Researcher: The target is a bacterial OmpA family protein: MELGLAGAKLTSSEIYTQLKASGHVSIYGIYFDFDKADIKPESEPTLREIAKFLKENPHIKLYVVGHTDNVGKLEYNMELSRRRAEAVVRELTEKYGISKDRLRAFGVGPLAPVSSNSTEEGRAKNRRVELVEQ

The starting design is a nanobody, numbered sequentially along its chain: QVKLEESGGGLVQAGGSLRLSCAASGRTSDIAAMGWFRQTPGKERELVAAIVVEIGIRHYADSVKGRFTISRDNAKSTVYLQMNSLKPEDTAVYYCAAYAYDSPSFYWGPGTQVTVSS

How does it sit?

Modeller: All structures and outcomes here are computed, and no experiment confirms them. The nanobody's CDR2 lies across the target's strands and the loop from Val108 to Pro113, with the binder's Glu54 forming a salt bridge to the target's Arg104. CDR3 meets a helix bearing Leu74, Glu75, Met78 and Arg82. The framework's Phe37, Leu47 and Trp108 help cover the target's Leu74, Leu111 and Pro113. Both chains have a Phe106, so I will distinguish them.

Researcher: What does Y99T do, in CDR3?

Modeller: It ranks worse than the start. The binder's Tyr99 rests on the target's Met78, whereas the threonine mutant has no reliable pose. Threonine is probably too short to cover that methionine.

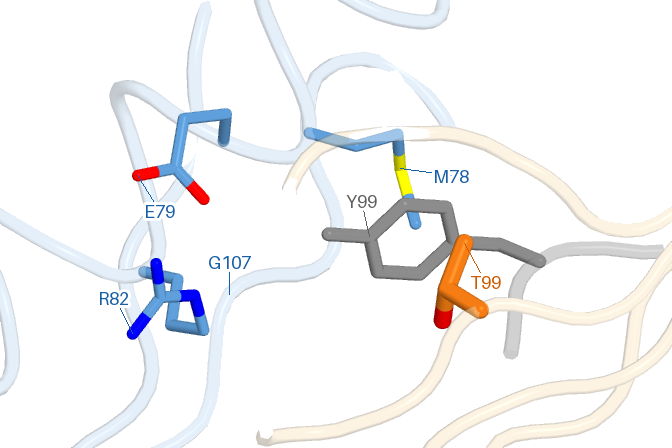
Y99T near the target's Met78 and Arg82, with the old side chain gray, the new one orange and target residues blue. The close-ups each come from a single predicted structure, whose polar contacts are dashed; the description keeps to bonds found in a majority of the models.

Researcher: And H59R, in CDR2?

Modeller: That is a predicted loss. The binder's His59 lies against the target's Ala112 and Pro113 and hydrogen-bonds to the Pro113 backbone. With arginine, the placement becomes uncertain. A long, charged chain may fit this loop less well than a compact ring.

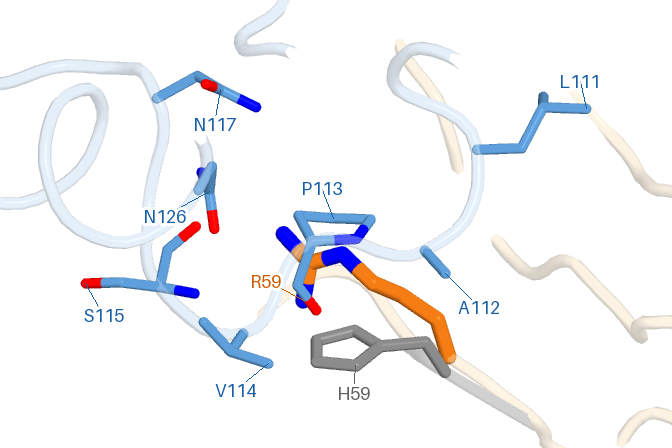
H59R laid onto the earlier pose, beside the target's Leu111, Ala112 and Pro113.

Researcher: What about V52I with S105K?

Modeller: The pair outperforms the start in silico, and both swaps carry forward. In CDR2, Val52 touches the target's Val108, and the larger isoleucine also reaches Leu111, though the binder's Ala50 loses its hold there. In CDR3, Lys105 grazes the target's Glu75, where serine had no lasting partner, and the binder's Phe106 gains a backbone hydrogen bond to that glutamate. Either swap could be responsible.

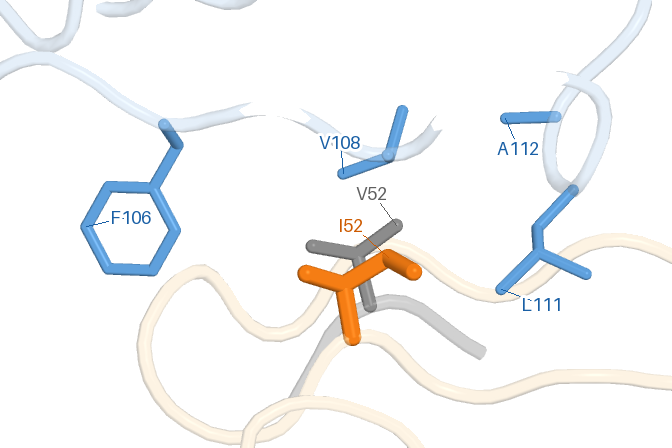
V52I beside the target's Val108 and Leu111.

Researcher: How do Y101Q and S103E fare, both in CDR3?

Modeller: They rank worse than the best design so far. The binder's Tyr101 presses against the target's Arg82 and Phe106 and hydrogen-bonds to the Gly107 backbone, while glutamine only skims that area. Position 103 makes no lasting contact either way. Losing the ring may be the cost in this setting, but the swaps are not separated.

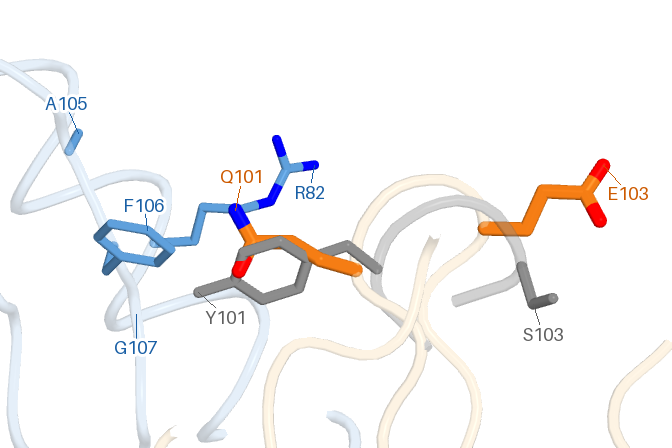
Y101Q and S103E, with the target's Arg82, Phe106 and Gly107.

Researcher: Suppose CDR2 takes I52Y and I55T.

Modeller: The predicted loss is large, and no dependable pose emerges. Before the swaps, the binder's Ile52 meets the target's Val108 and Leu111, and Ile55 meets the target's Tyr63 and Phe106. Tyrosine may crowd the first patch, while threonine offers less nonpolar surface to the second.

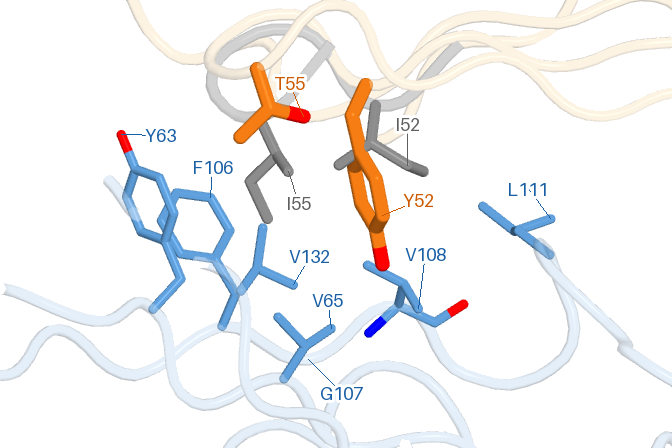
I52Y and I55T laid onto the earlier pose, near the target's Tyr63, Phe106, Val108 and Leu111.

Researcher: What happens with A50Y, Y99M, Y101N and F106Y?

Modeller: This mutant ranks far worse and cannot be placed with confidence. It puts a large ring at CDR2's Ala50, close to the target's Leu111, and removes the tyrosines covering Met78 and Arg82. It also adds a hydroxyl to the binder's Phe106, which sits among the target's Leu74, Glu75, Met78 and Leu111. No single swap can be blamed.

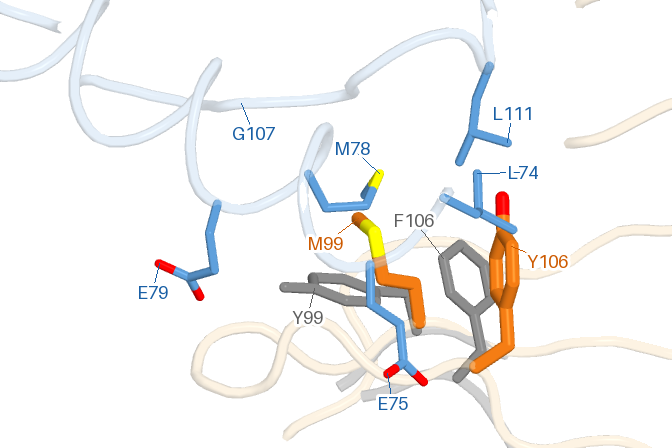
F106Y and Y99M laid onto the earlier pose, by the target's Leu74, Glu75, Met78 and Leu111.

Researcher: And I52H, Y99H and P104G?

Modeller: They underperform by a wide margin in silico, leaving the pose uncertain. Polar histidines replace the side chains that cover the target's Val108, Leu111 and Met78, plausibly a poor match for such greasy surfaces. Glycine may also loosen CDR3, where Pro104 only brushes the target's Glu79.

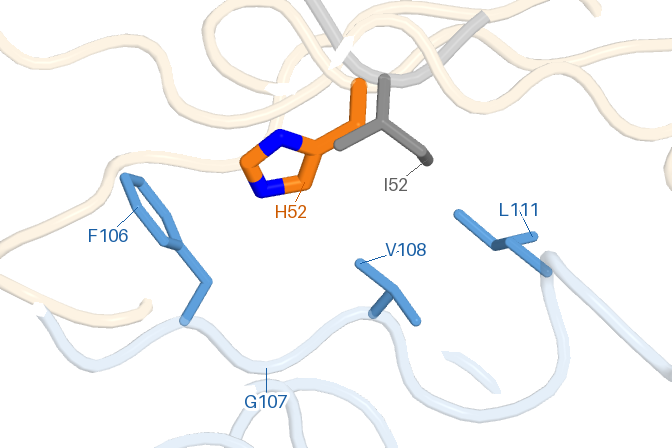
I52H near the target's Val108 and Leu111.

Researcher: What does R58I do, in CDR2?

Modeller: It brings a predicted gain and is kept. Neither arginine nor isoleucine here stays in touch with the target, so the contacts do not explain it.

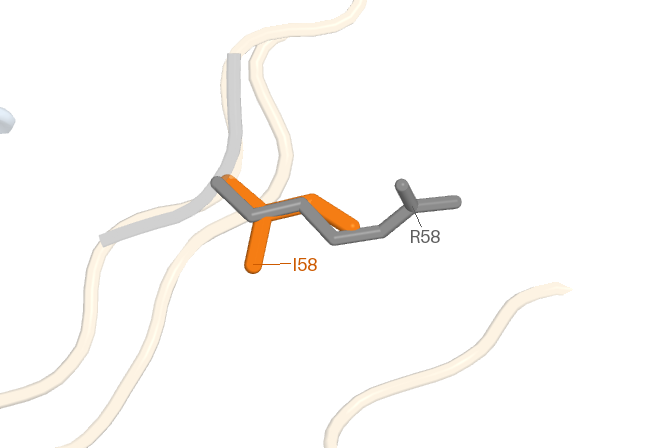
R58I, with no target residue close enough to draw.

Researcher: How about A32W with Y101S?

Modeller: The combination ranks worse than the best design so far. In CDR1, Ala32 hardly reaches the target's Phe106, while tryptophan covers it along with Gly107 and Val108. Serine at 101, however, gives up the tyrosine's contacts with the target's Arg82 and Phe106. That may outweigh the added surface, or tryptophan itself may fit awkwardly.

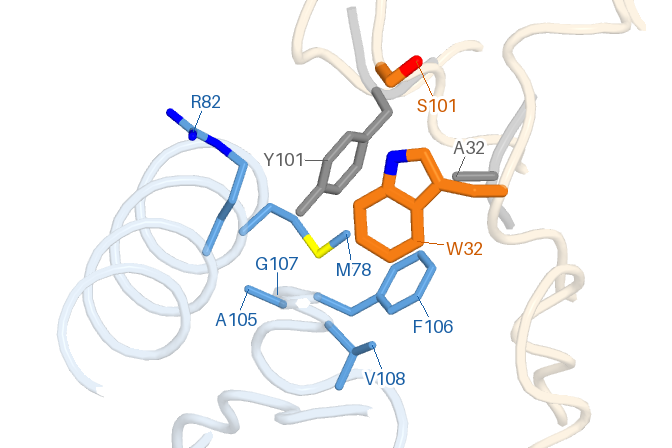
Y101S and A32W near the target's Arg82, Phe106, Gly107 and Val108.

Researcher: And I57F, in CDR2?

Modeller: It ranks about the same, so isoleucine stays. The binder's Ile57 skims the target's Ala112 and Glu130, and phenylalanine settles against Glu130 and Val132. More contact does not automatically improve the prediction.

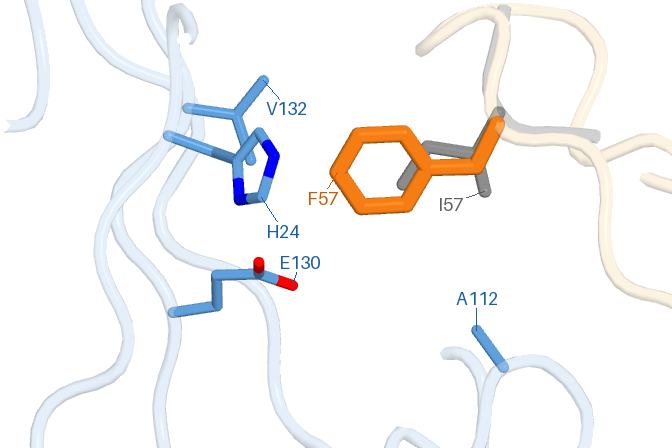
I57F near the target's Ala112, Glu130 and Val132.

Researcher: What comes of Y99F with F106V?

Modeller: A predicted loss. The binder's Phe99 keeps the target's Met78 and adds Leu74 and Leu111. Its Val106 retains Leu74 and Glu75 but loses Met78, Leu111 and the backbone hydrogen bond. Elsewhere, the binder's Ile52 leaves Leu111, and Tyr101 trades the target's Arg82 for Arg104. Valine may leave a gap that the neighbouring ring cannot fully fill.

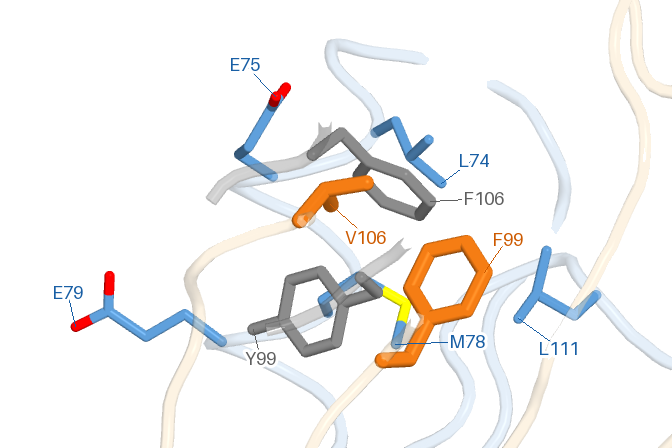
F106V and Y99F by the target's Leu74, Glu75, Met78 and Leu111.

Researcher: What about I52E and E54R?

Modeller: They rank far worse, with no trustworthy pose. Glutamate puts a charge where the binder's Ile52 meets the target's Phe106, Val108 and Leu111. Arginine replaces Glu54, which leans on the target's Tyr63 and pairs with Arg104. Burying a charge and turning attraction into repulsion could each do harm.

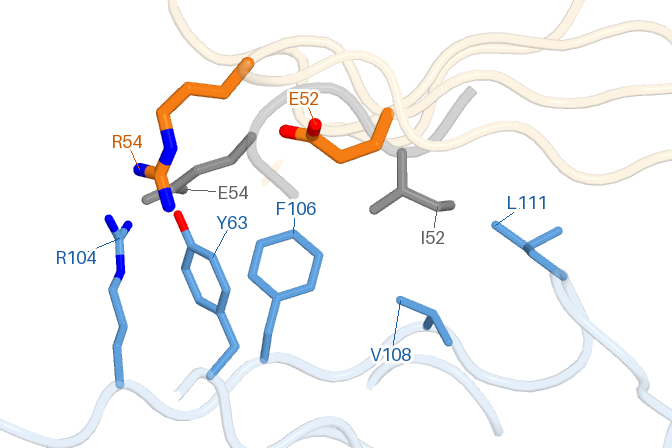
E54R and I52E laid onto the earlier pose, near the target's Tyr63, Arg104, Val108 and Leu111.

Researcher: And I57M?

Modeller: It outperforms the best design so far in silico and carries forward. Where isoleucine only grazes the target's Ala112 and Glu130, methionine nestles against His67 and Ala112. Its flexible, unbranched chain may reach a spot that branched isoleucine and rigid phenylalanine miss.

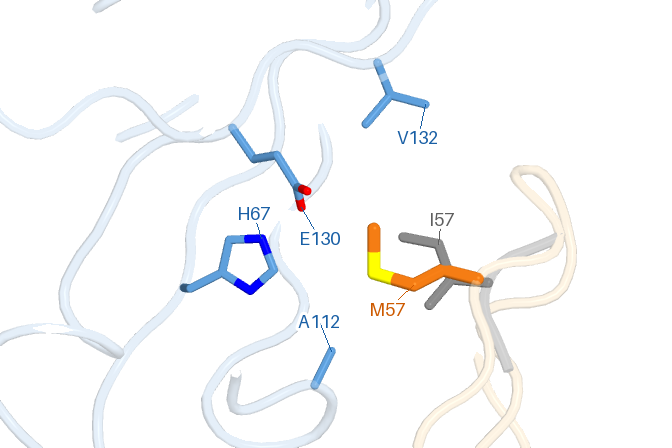
I57M near the target's His67, Ala112 and Glu130.

Researcher: How do A32Y, M34V and V53F fare?

Modeller: They give a predicted gain, and all three are kept. The binder's Ala32 has no lasting contact at this stage, but tyrosine lies on the target's Phe106 and hydrogen-bonds to the Gly107 backbone. The binder's Ala50 also regains the target's Leu111. Positions 34 in CDR1 and 53 in CDR2 stay off the target before and after. Tyr32 is the most visible explanation, though it is not isolated.

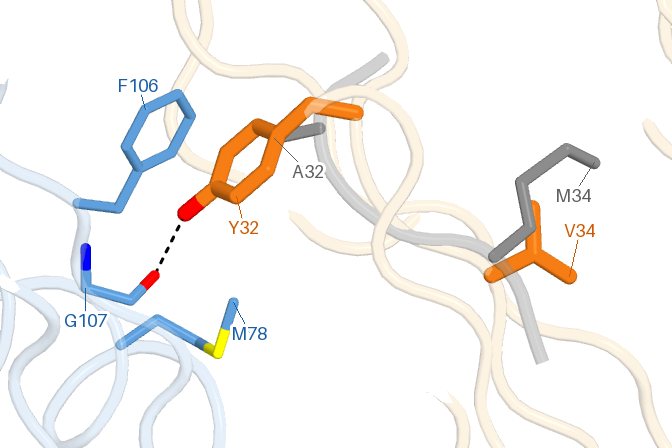
A32Y and M34V, with the target's Met78, Phe106 and Gly107.

Researcher: What about I55L, H59V, Y101S and F106W?

Modeller: That mutant ranks far worse. Leu55 keeps the target's Tyr63, Val65 and Phe106 but drops Val132. Val59 loses the target's Pro113 and the hydrogen bond to it, and Ser101 leaves Arg82. Trp106 keeps the old ring's neighbours but lacks the backbone bond to the target's Glu75. The binder's Ala50 and Met57 lose their contacts too, while Pro104 gains the target's Glu79. The damage seems spread across the interface.

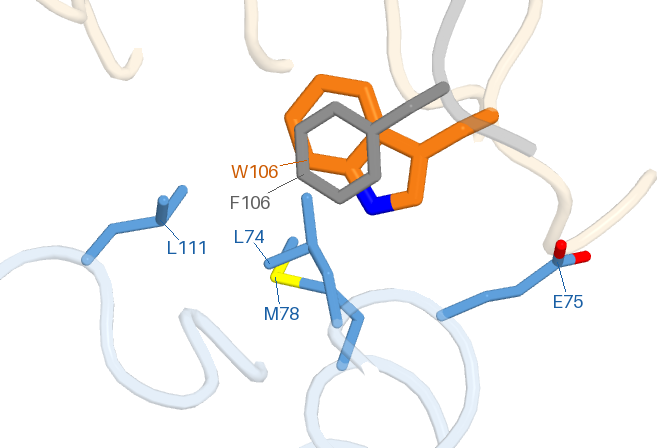
F106W among the target's Leu74, Glu75, Met78 and Leu111.

Researcher: And G56E, Y101Q, D102S and P104A?

Modeller: Together they rank better and are all retained, though the contacts do not clearly say why. Positions 56 in CDR2 and 102 in CDR3 remain off the target, and Ala104 brushes the target's Glu75 as proline did. Gln101 only skims the Arg82 that tyrosine pressed against. The binder's Tyr32 gains the target's Met78, while Ile52 loses Leu111 and Glu54 loses Tyr63. Y101Q appeared earlier in a losing mutant. It may be tolerated now because Tyr32 supplies the contacts with the target's Phe106 and Gly107 that Tyr101 once made.

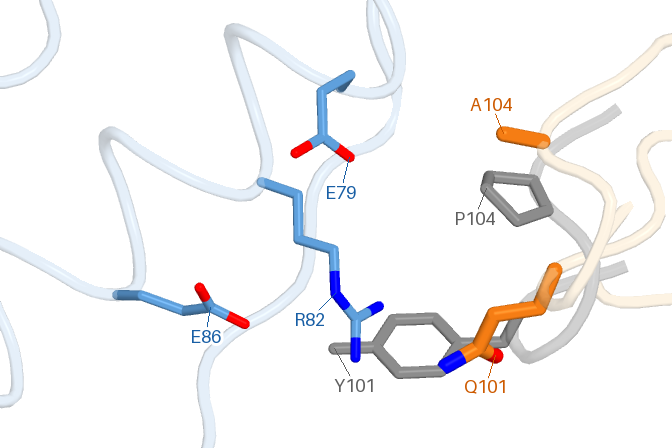
Y101Q and P104A near the target's Glu79, Arg82 and Glu86.

Researcher: Which design is best overall?

Modeller: That one, which ranks far better than the start and has a confidently predicted interface: QVKLEESGGGLVQAGGSLRLSCAASGRTSDIYAVGWFRQTPGKERELVAAIIFEIEMIHYADSVKGRFTISRDNAKSTVYLQMNSLKPEDTAVYYCAAYAQSSAKFYWGPGTQVTVSS

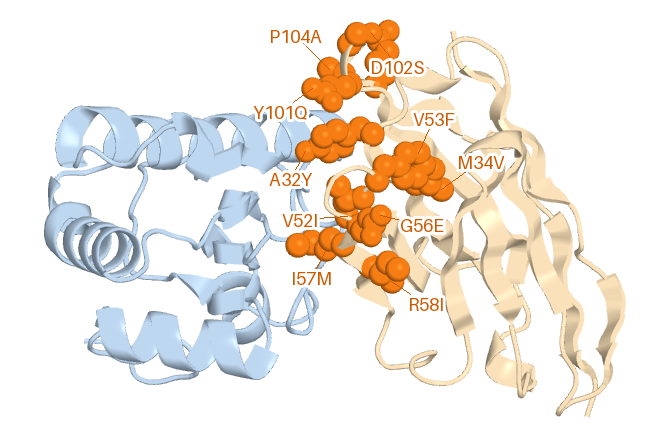
The final complex, with the target pale blue, the binder pale orange and side chains that differ from the start as orange spheres.

Researcher: So what does this target want from a binder?

Modeller: The predictions favor broad nonpolar cover with a few well-placed polar contacts. On the target's Leu74, Met78 and Leu111 patch, they favor the binder's aromatic Phe106, Tyr99 and Trp108, with a backbone bond to the target's Glu75. Tyrosine at binder position 32 suits the target's Phe106 and Gly107.

In CDR2, they favor isoleucine at 52 and 55 for the target's Val108 and nonpolar strand surface, flexible methionine at 57 for Val65 and His67, and glutamate at 54 opposite Arg104. The binder's Leu47, Ala50 and His59 cover the target's loop from Leu111 to Pro113.

The clearest things to avoid are threonine at binder position 99 and arginine at 59, each a predicted loss alone. Polar, charged or aromatic residues at 52, a reversed charge at 54, serine at 101 and replacements for the binder's Phe106 also look unfavorable, but that evidence comes only from combined swaps.